A phenylalanine on a strand, with aliphatic side chains and a helix nearby, marked this site on the target, an M15 peptidase from unclassified Microviridae. Every structure and binding outcome described here was computed, and none came from an experiment.

Target sequence: MEFFRYSEFQCKCGCGMLPQPFVMDNLDHIRRALRVPLVIHSGARCARHNARVGGALLSQHVKGRAVDIRWPEGHQSALLGLLQRNGVRGIGIYPTFVHADWREGPSAFWVRPEGART

Starting nanobody (VHH) sequence: QVQLVETGGGLVQTGGSLRLSCKASGRTSDILAMGWFRQAPGKERDFVAKIWFIFGIPTYADSVKGRFTISRDNASNMVYLLMNNLKPEDTAVYYCAAQSFNYINSDKEEGYQYWGQGTQVTVSS

The two are predicted to dock like this:
């Protein structure tokens, strides 16, 4: 990876869980194209940590297919465009970050969804 | 700034159809949704439909659901409102409107920062 350390994507509980490699590779490509730093709020979540933070049982973070990205000031629309062009099919809009996931099946979009994530 | 220009209004008989178009130009990078409002004489401006630029997801007012279709051309900043089975109560000035990042998830007029000049739709009996 050119722009991120693996630790930025690891489960916050300290267990060492990482997302699937393609998630991190896509974020590296998106960061390169966007040309501004991206802050990862959340990457992988193990099942125990996901439950503790109120995440859904079938969370894409538990599957290692999701990332929460702090909004890059002044580049919000550019980030959303890059996510969609790079195969993201789940997008959740939160006040301080965007949830992005590479879910299998139908696309999903929500604004301030239910659950523990804000 | 963002400019919105509506076209496609006119006179049509009850049961007829019209397609409204709206072109967005200028600094469009902050637009996350576009939609339509309408205002009949002496009435408040009412929400009709919106489409999110993310995945092209539409939302409709109950009064038009099943009769109106909002769509977007992904290759351009064009949004369309196809209005089928028009009724006299659909007579109004139709306004194109755009919603920026900061006002996400509001269907009230205060949630839209950019407005067109309006186009008249008149449905005769």
């Amino acid at each position: 990876m050119e722009f991120f350390r693996y630790s930025e994507f690891q489960c916050k509980c300290g267990c060492g869980m990482l997302p699937q490699p393609f998630v991190m590779d896509n974020l590296d490509h998106i960061r390169r194209a966007l040309r501004v730093p991206l802050v990862i709020h959340s990457g992988a979540r193990c099942a125990r940590h996901n439950a503790r933070v109120g995440g859904a049982l079938l969370s894409q973070h538990v599957k290692g297919r999701a990332v929460d990205i702090r909004w890059p000031e002044g580049h919000q629309s550019a980030l959303l465009g890059l996510l969609q062009r790079n195969g993201v099919r789940g997008i959740g809009i939160y006040p301080t970050f965007v949830h992005a996931d590479w879910r299998e099946g139908p696309s999903a979009f929500w604004v301030r969804p239910e659950g523990a994530r804000t | 700034q963002v400019q919105l220009v509506e076209t496609g209004g006119g006179l049509v008989q009850t049961g007829g159809s019209l397609r409204l178009s709206c072109k967005a130009s200028g600094r469009t990078s902050d637009i996350l949704a576009m939609g339509w409002f309408r205002q009949a004489p002496g009435k408040e401006r009412d929400f009709v439909a919106k489409i999110w630029f993310i995945f092209g997801i539409p939302t409709y007012a109950d009064s038009v659901k099943g009769r109106f279709t909002i769509s977007r051309d992904n290759a351009s900043n064009m949004v369309y409102l196809l209005m089928n089975n028009l009724k006299p109560e659909d007579t109004a000035v139709y306004y194109c409107a755009a919603q920026s990042f900061n006002y996400i998830n509001s269907d009230k007029e205060e949630g839209y920062q950019y407005w067109g000049q309006g186009t008249q739709v008149t449905v005769s009996s």

Residues were numbered sequentially along each chain, not by an antibody scheme. All substitutions were in the binder, each variant being built on and compared with the best design so far, called the reference.

The first variant combined Asp30Asn in CDR1 with Ile54Val and Ile57Val in CDR2. The starting design had no reliable pose, so the old residues' contacts were unknown. This variant was predicted to be a stronger binder and became the reference. Val54 rested against the target's Leu80, Ile91 and Phe109, Val57 also met Phe109, and Asn30 grazed target Gln76 and Ser77. The shorter valines may have fitted this hydrophobic surface better, though removing the charge could also have helped.

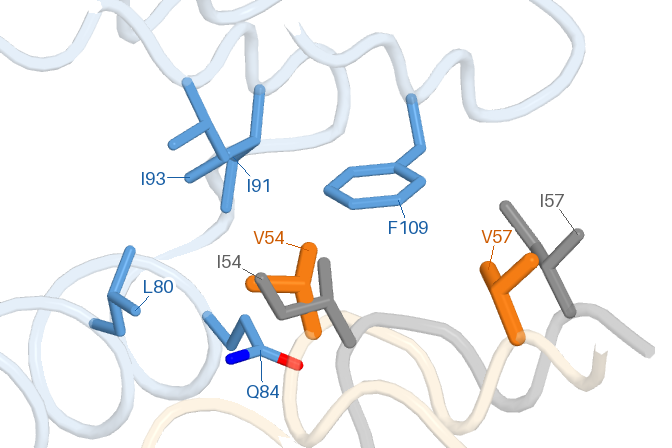
Ile54Val and Ile57Val by target Leu80, Ile91 and Phe109, with old side chains gray, new ones orange and target residues blue. Throughout, dashed lines are the polar contacts of just the one model drawn; some don't hold up in repeat predictions, and the text doesn't count them.

Next came Asn30Gln, Val57Tyr and Ser106Arg. Asn30 had brushed the target's helix and Val57 its Phe109, while Ser106 in CDR3 had no lasting contact. Introducing these was expected to lower binding. The variant could not be placed reliably, perhaps because tyrosine was too large for the valine's space.

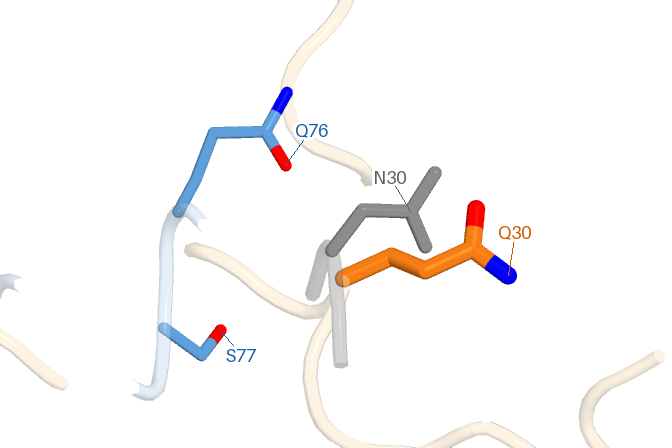
Asn30Gln, overlaid on the reference pose, by target Gln76 and Ser77.

Phe55Leu and Phe101Leu were tried with Ser106Thr. Phe55 had lain against the target's Gln84, Arg89, Ile91, Ser107 and Phe109, its backbone hydrogen-bonded to Gln84, and Phe101 in CDR3 had met target Trp71 and Gln76. Under these substitutions, predicted binding was much worse, with no dependable pose. Leucine is hydrophobic but lacks a broad, flat ring, which either position may have needed.

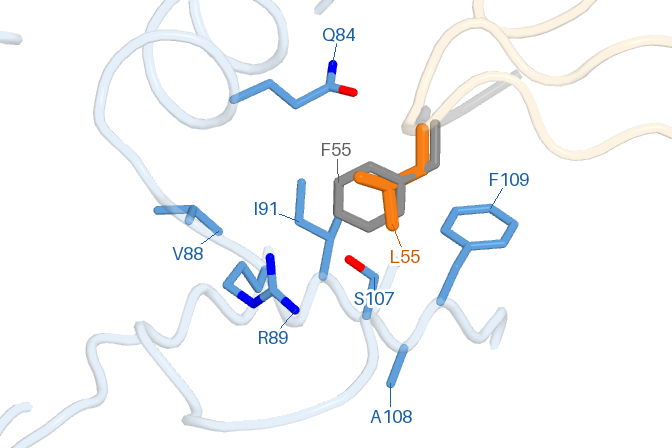
Phe55Leu by target Gln84, Ile91 and Phe109.

Phe55Leu recurred with Ser106Gly and Asp107Asn, at CDR3 positions without stable contacts. The model expected binding to fall steeply, and no convincing complex formed. Suspicion fell on the shared loss of the Phe55 ring, although neither variant isolated it.

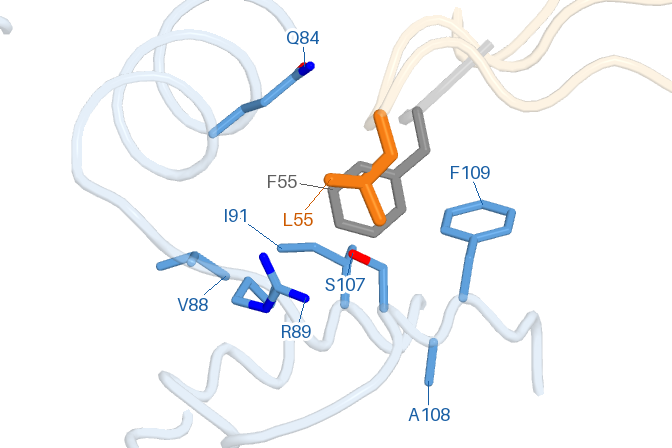
Phe55Leu by target Arg89, Ser107 and Phe109.

Val54Tyr alone replaced the valine lying against the target's Leu80, Ile91 and Phe109. This variant was dropped, being predicted to bind far worse. With no other change to explain the loss of a reliable pose, the likely cause was a bulky phenol crowding the space between helix and strands.

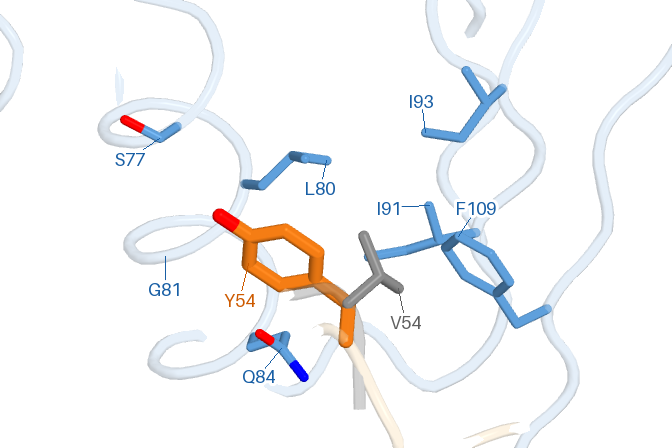
Val54Tyr by target Leu80, Ile91 and Phe109.

Ser29Ala and Leu32Arg in CDR1 accompanied Phe55Tyr. Ser29 had hydrogen-bonded to the backbone of target Gly74 and, through its own backbone, to target Ser77, while Leu32 had touched target Ile93. The variant was modelled as a much weaker binder, with no settled pose. A charge beside isoleucine or an added hydroxyl at position 55 could have been costly to bury.

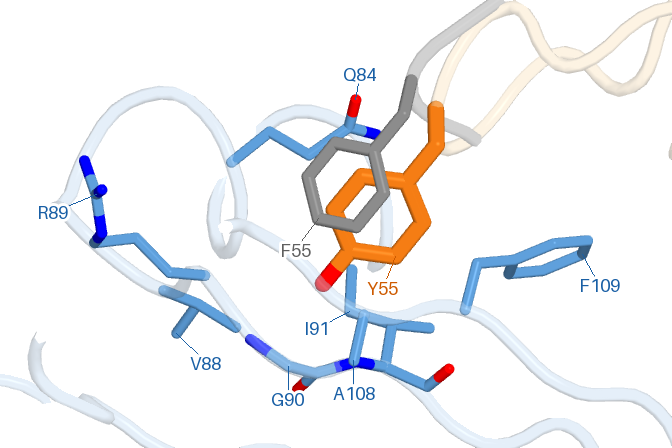
Phe55Tyr, overlaid on the reference pose, by target Gln84, Ile91 and Phe109.

Ser29Asp, Phe55Tyr and Phe101Asn altered residues that had met the target's Ser77, Phe109 and Trp71, respectively. Introducing them was predicted to lower binding, and the pose became uncertain. All three added polarity, which probably suited the two phenylalanine sites poorly.

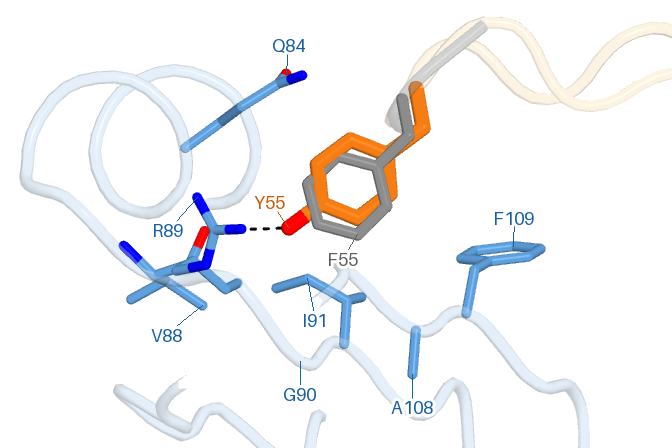
Phe55Tyr by target Val88, Arg89 and Phe109.

Trp52Ala, Phe55Asp and Asn105Phe followed. Trp52 in CDR2 had covered the target's Phe109 and Val111, and Asn105 had skimmed its Val111 and Arg112. Under these changes, computed binding was far worse. No trustworthy pose emerged, plausibly because target Phe109 lost two aromatic partners at once.

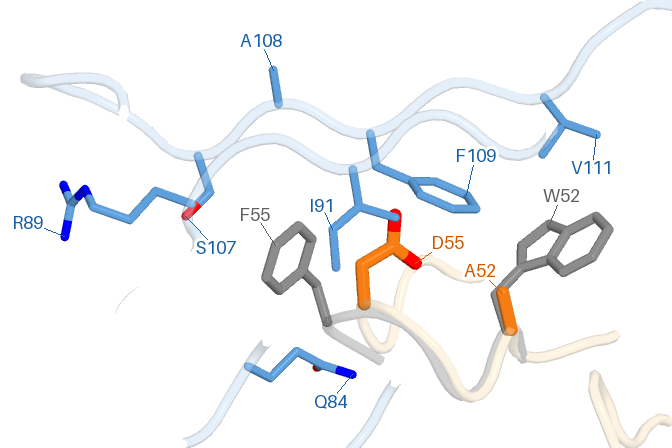
Phe55Asp and Trp52Ala, overlaid on the reference pose, by target Ile91, Phe109 and Val111.

Ser29Gly, Trp52Tyr and Asn105Gly revisited the serine bonded to target Gly74 and Ser77 and the two residues by target Val111. The model expected binding to rise, and this became the reference. Gly29 lost the Gly74 bond but kept its backbone bonds to Ser77, Tyr52 retained the tryptophan's partners, and Gly105 made no steady contact. Elsewhere, Val54 traded target Ile91 and Phe109 for Ser77, and Phe55 gained target Leu80 but lost its hydrogen bond. A smaller ring apparently sufficed at position 52, though no single substitution could be credited.

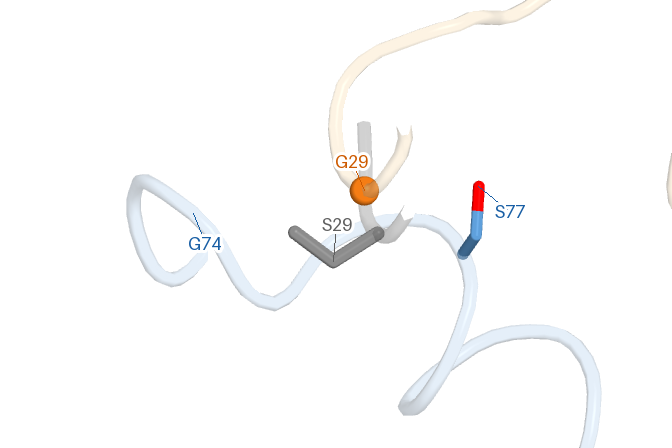
Ser29Gly by target Gly74 and Ser77.

Asn30Leu, Tyr52Pro and Phe101Leu came next. Asn30 had grazed target Gln76, Tyr52 had covered target Phe109 and Val111, and Phe101 had met target Trp71, Gln76 and Leu80. The variant was discarded, with far poorer predicted binding and no clear pose. Two rings were gone, and proline may also have distorted CDR2.

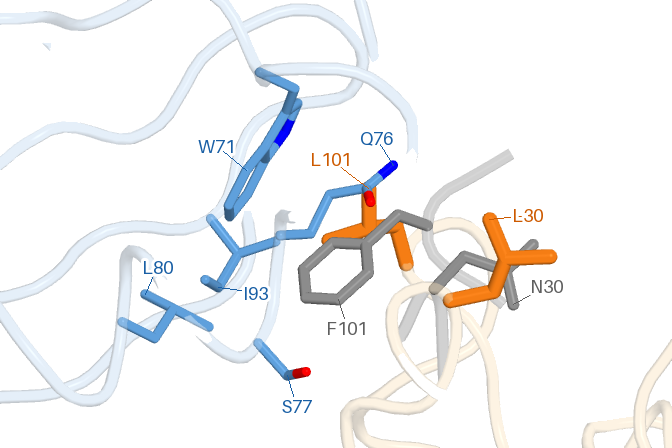
Phe101Leu and Asn30Leu by target Trp71, Gln76 and Leu80.

Gly29Leu, Phe55Asn and Phe101Tyr changed the glycine bonded to target Ser77 and both rings touching target Leu80. This was predicted to be a much weaker binder, and its placement was unresolved. Small, polar asparagine probably could not replace the packing of Phe55, though the other changes may have contributed.

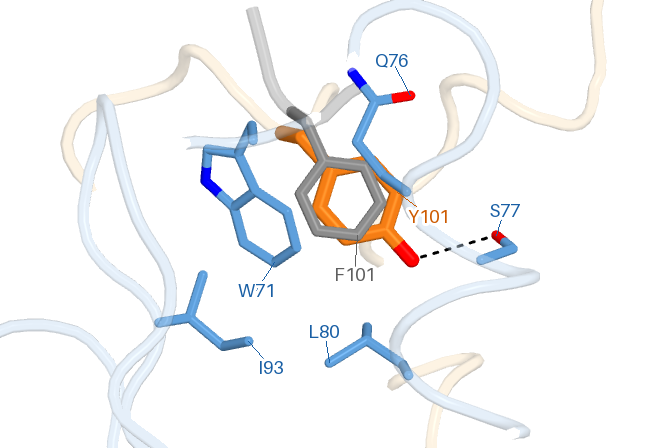
Phe101Tyr by target Trp71, Gln76 and Leu80.

Thr28Met and Gly29Met, where the old residues had respectively brushed and bonded to target Ser77, were combined with Tyr52Val. Introducing them was expected to lower binding sharply. No firm pose remained, suggesting crowding at the target's helix, lost aromatic cover over its Phe109, or both.

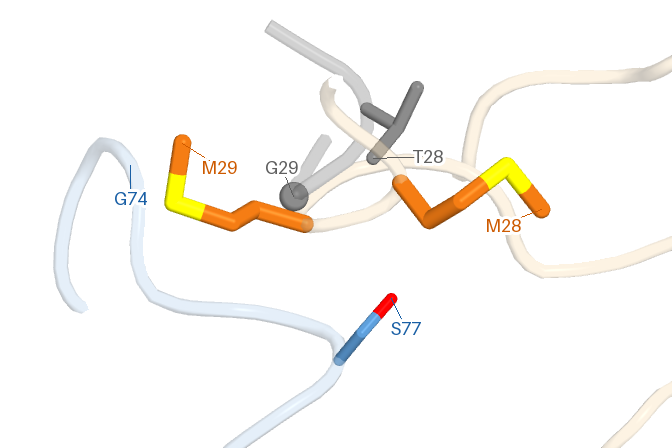
Gly29Met and Thr28Met by target Gly74 and Ser77.

Pro58Ala alone replaced a CDR2 residue with no persistent target contact. Under this substitution, predicted binding was far better, making it the reference. Ala58 made no steady contact either, but the pose shifted. Leu32 left target Ile93 for Trp71, Gln76 and Ser77, while the binder's Ile31 and Val54 lost contacts with that serine. Releasing proline's backbone constraint may have let the loops settle more favorably.

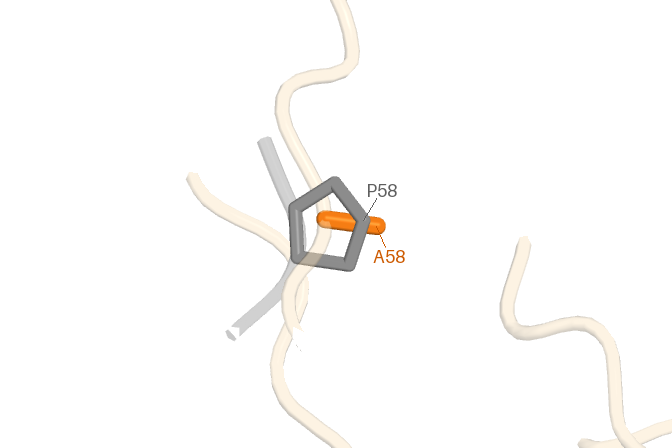
Pro58Ala, with no target residue near enough to draw.

Gln99Glu, Tyr103Lys and Glu109Pro changed binder CDR3 residues that lacked stable contacts. The model expected binding to fall a long way. The new residues also stayed clear of the target, but Leu32 returned to target Ile93, Ile31 regained its bond to target Ser77, and Phe101 gained target Leu80. The contacts did not readily explain so large a loss, though an altered loop shape was possible.

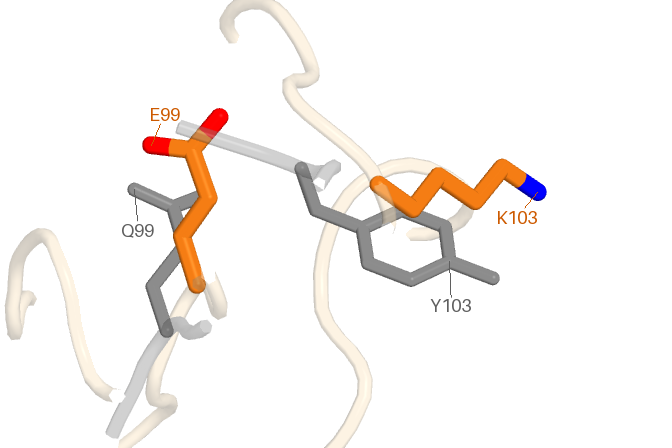
Tyr103Lys and Gln99Glu, with no target residue in drawing range.

Gly29Pro, Phe55Tyr and Gly105Ile followed. Gly29 had bonded to target Gln76 and Ser77, Phe55 had lain across the strands with its Gln84 bond restored, and Gly105 had skimmed target Val111. The variant was set aside, predicted to bind far worse. Yet Pro29 kept the bonds and touched target Gly74, Tyr55 added hydrogen bonds to the backbone of target Val88 and Arg89, and Ile105 packed against Val111. Leu32 again retreated to target Ile93. The new contacts may not have repaid that shift or the cost of stripping water from a hydroxyl.

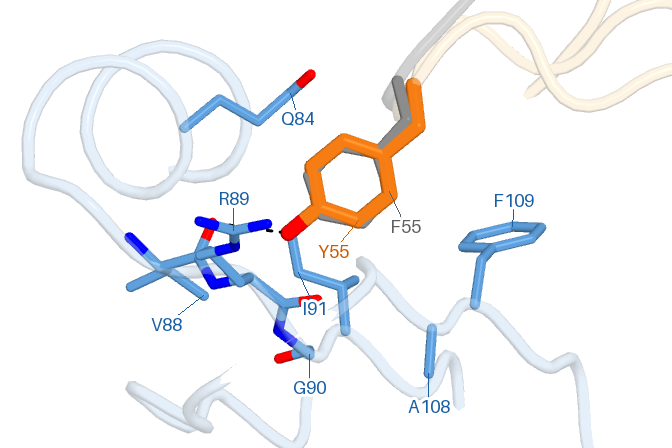
Phe55Tyr by target Gln84, Val88 and Arg89.

Tyr103Lys, Asp107Asn and Tyr112Phe altered CDR3 residues with no regular target partner. This variant was predicted to be a stronger binder and became the reference. Lys103 just reached target Glu114, and the binder's Ile104 gained packing against target Val111. Charge attraction or a better-seated CDR3 might have helped, but the three effects could not be separated, and Lys103 had also appeared in a variant that fared much worse.

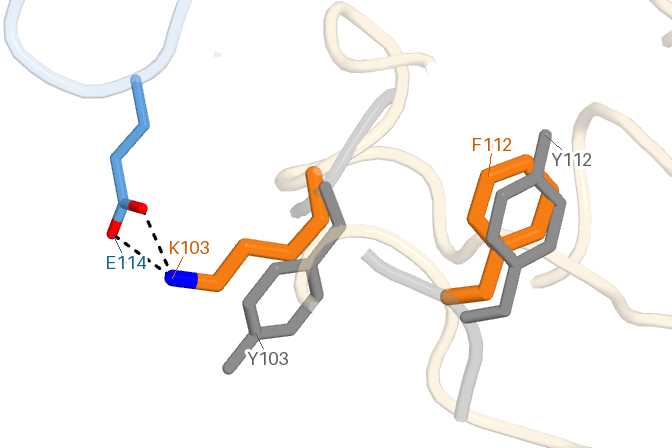
Tyr103Lys and Tyr112Phe with target Glu114.

That variant was the best overall, with a confidently modelled interface and far better predicted binding than the start. It carried Ser29Gly, Asp30Asn, Trp52Tyr, Ile54Val, Ile57Val, Pro58Ala, Tyr103Lys, Asn105Gly, Asp107Asn and Tyr112Phe.

Final sequence: QVQLVETGGGLVQTGGSLRLSCKASGRTGNILAMGWFRQAPGKERDFVAKIYFVFGVATYADSVKGRFTISRDNASNMVYLLMNNLKPEDTAVYYCAAQSFNKIGSNKEEGFQYWGQGTQVTVSS

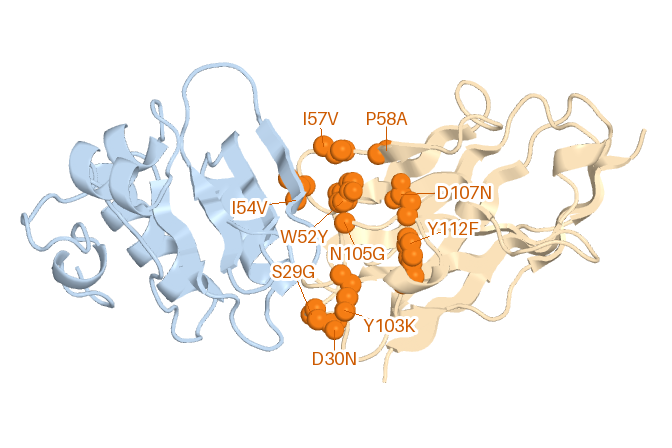
The final complex, with the target pale blue, the binder pale orange and side chains differing from the start as orange spheres.

Overall, the predictions favored a hydrophobic CDR2 around the target's Phe109, with phenylalanine at binder position 55, an aromatic ring at 52, compact valines at 54 and 57, and alanine rather than proline at 58. At the target's helix, they favored a small residue at binder position 29, bonding through its backbone to target Gln76 and Ser77, with Leu32 and Phe101 against target Trp71. The backbones of Phe53 and Phe55 held target Gln84, and Ile104 covered target Ile93 and Val111. The clearest thing to avoid was tyrosine's bulk at position 54. Every variant that replaced Phe55 or Phe101, or removed the aromatic ring at 52, also had poorer predicted binding, although those substitutions always came with others.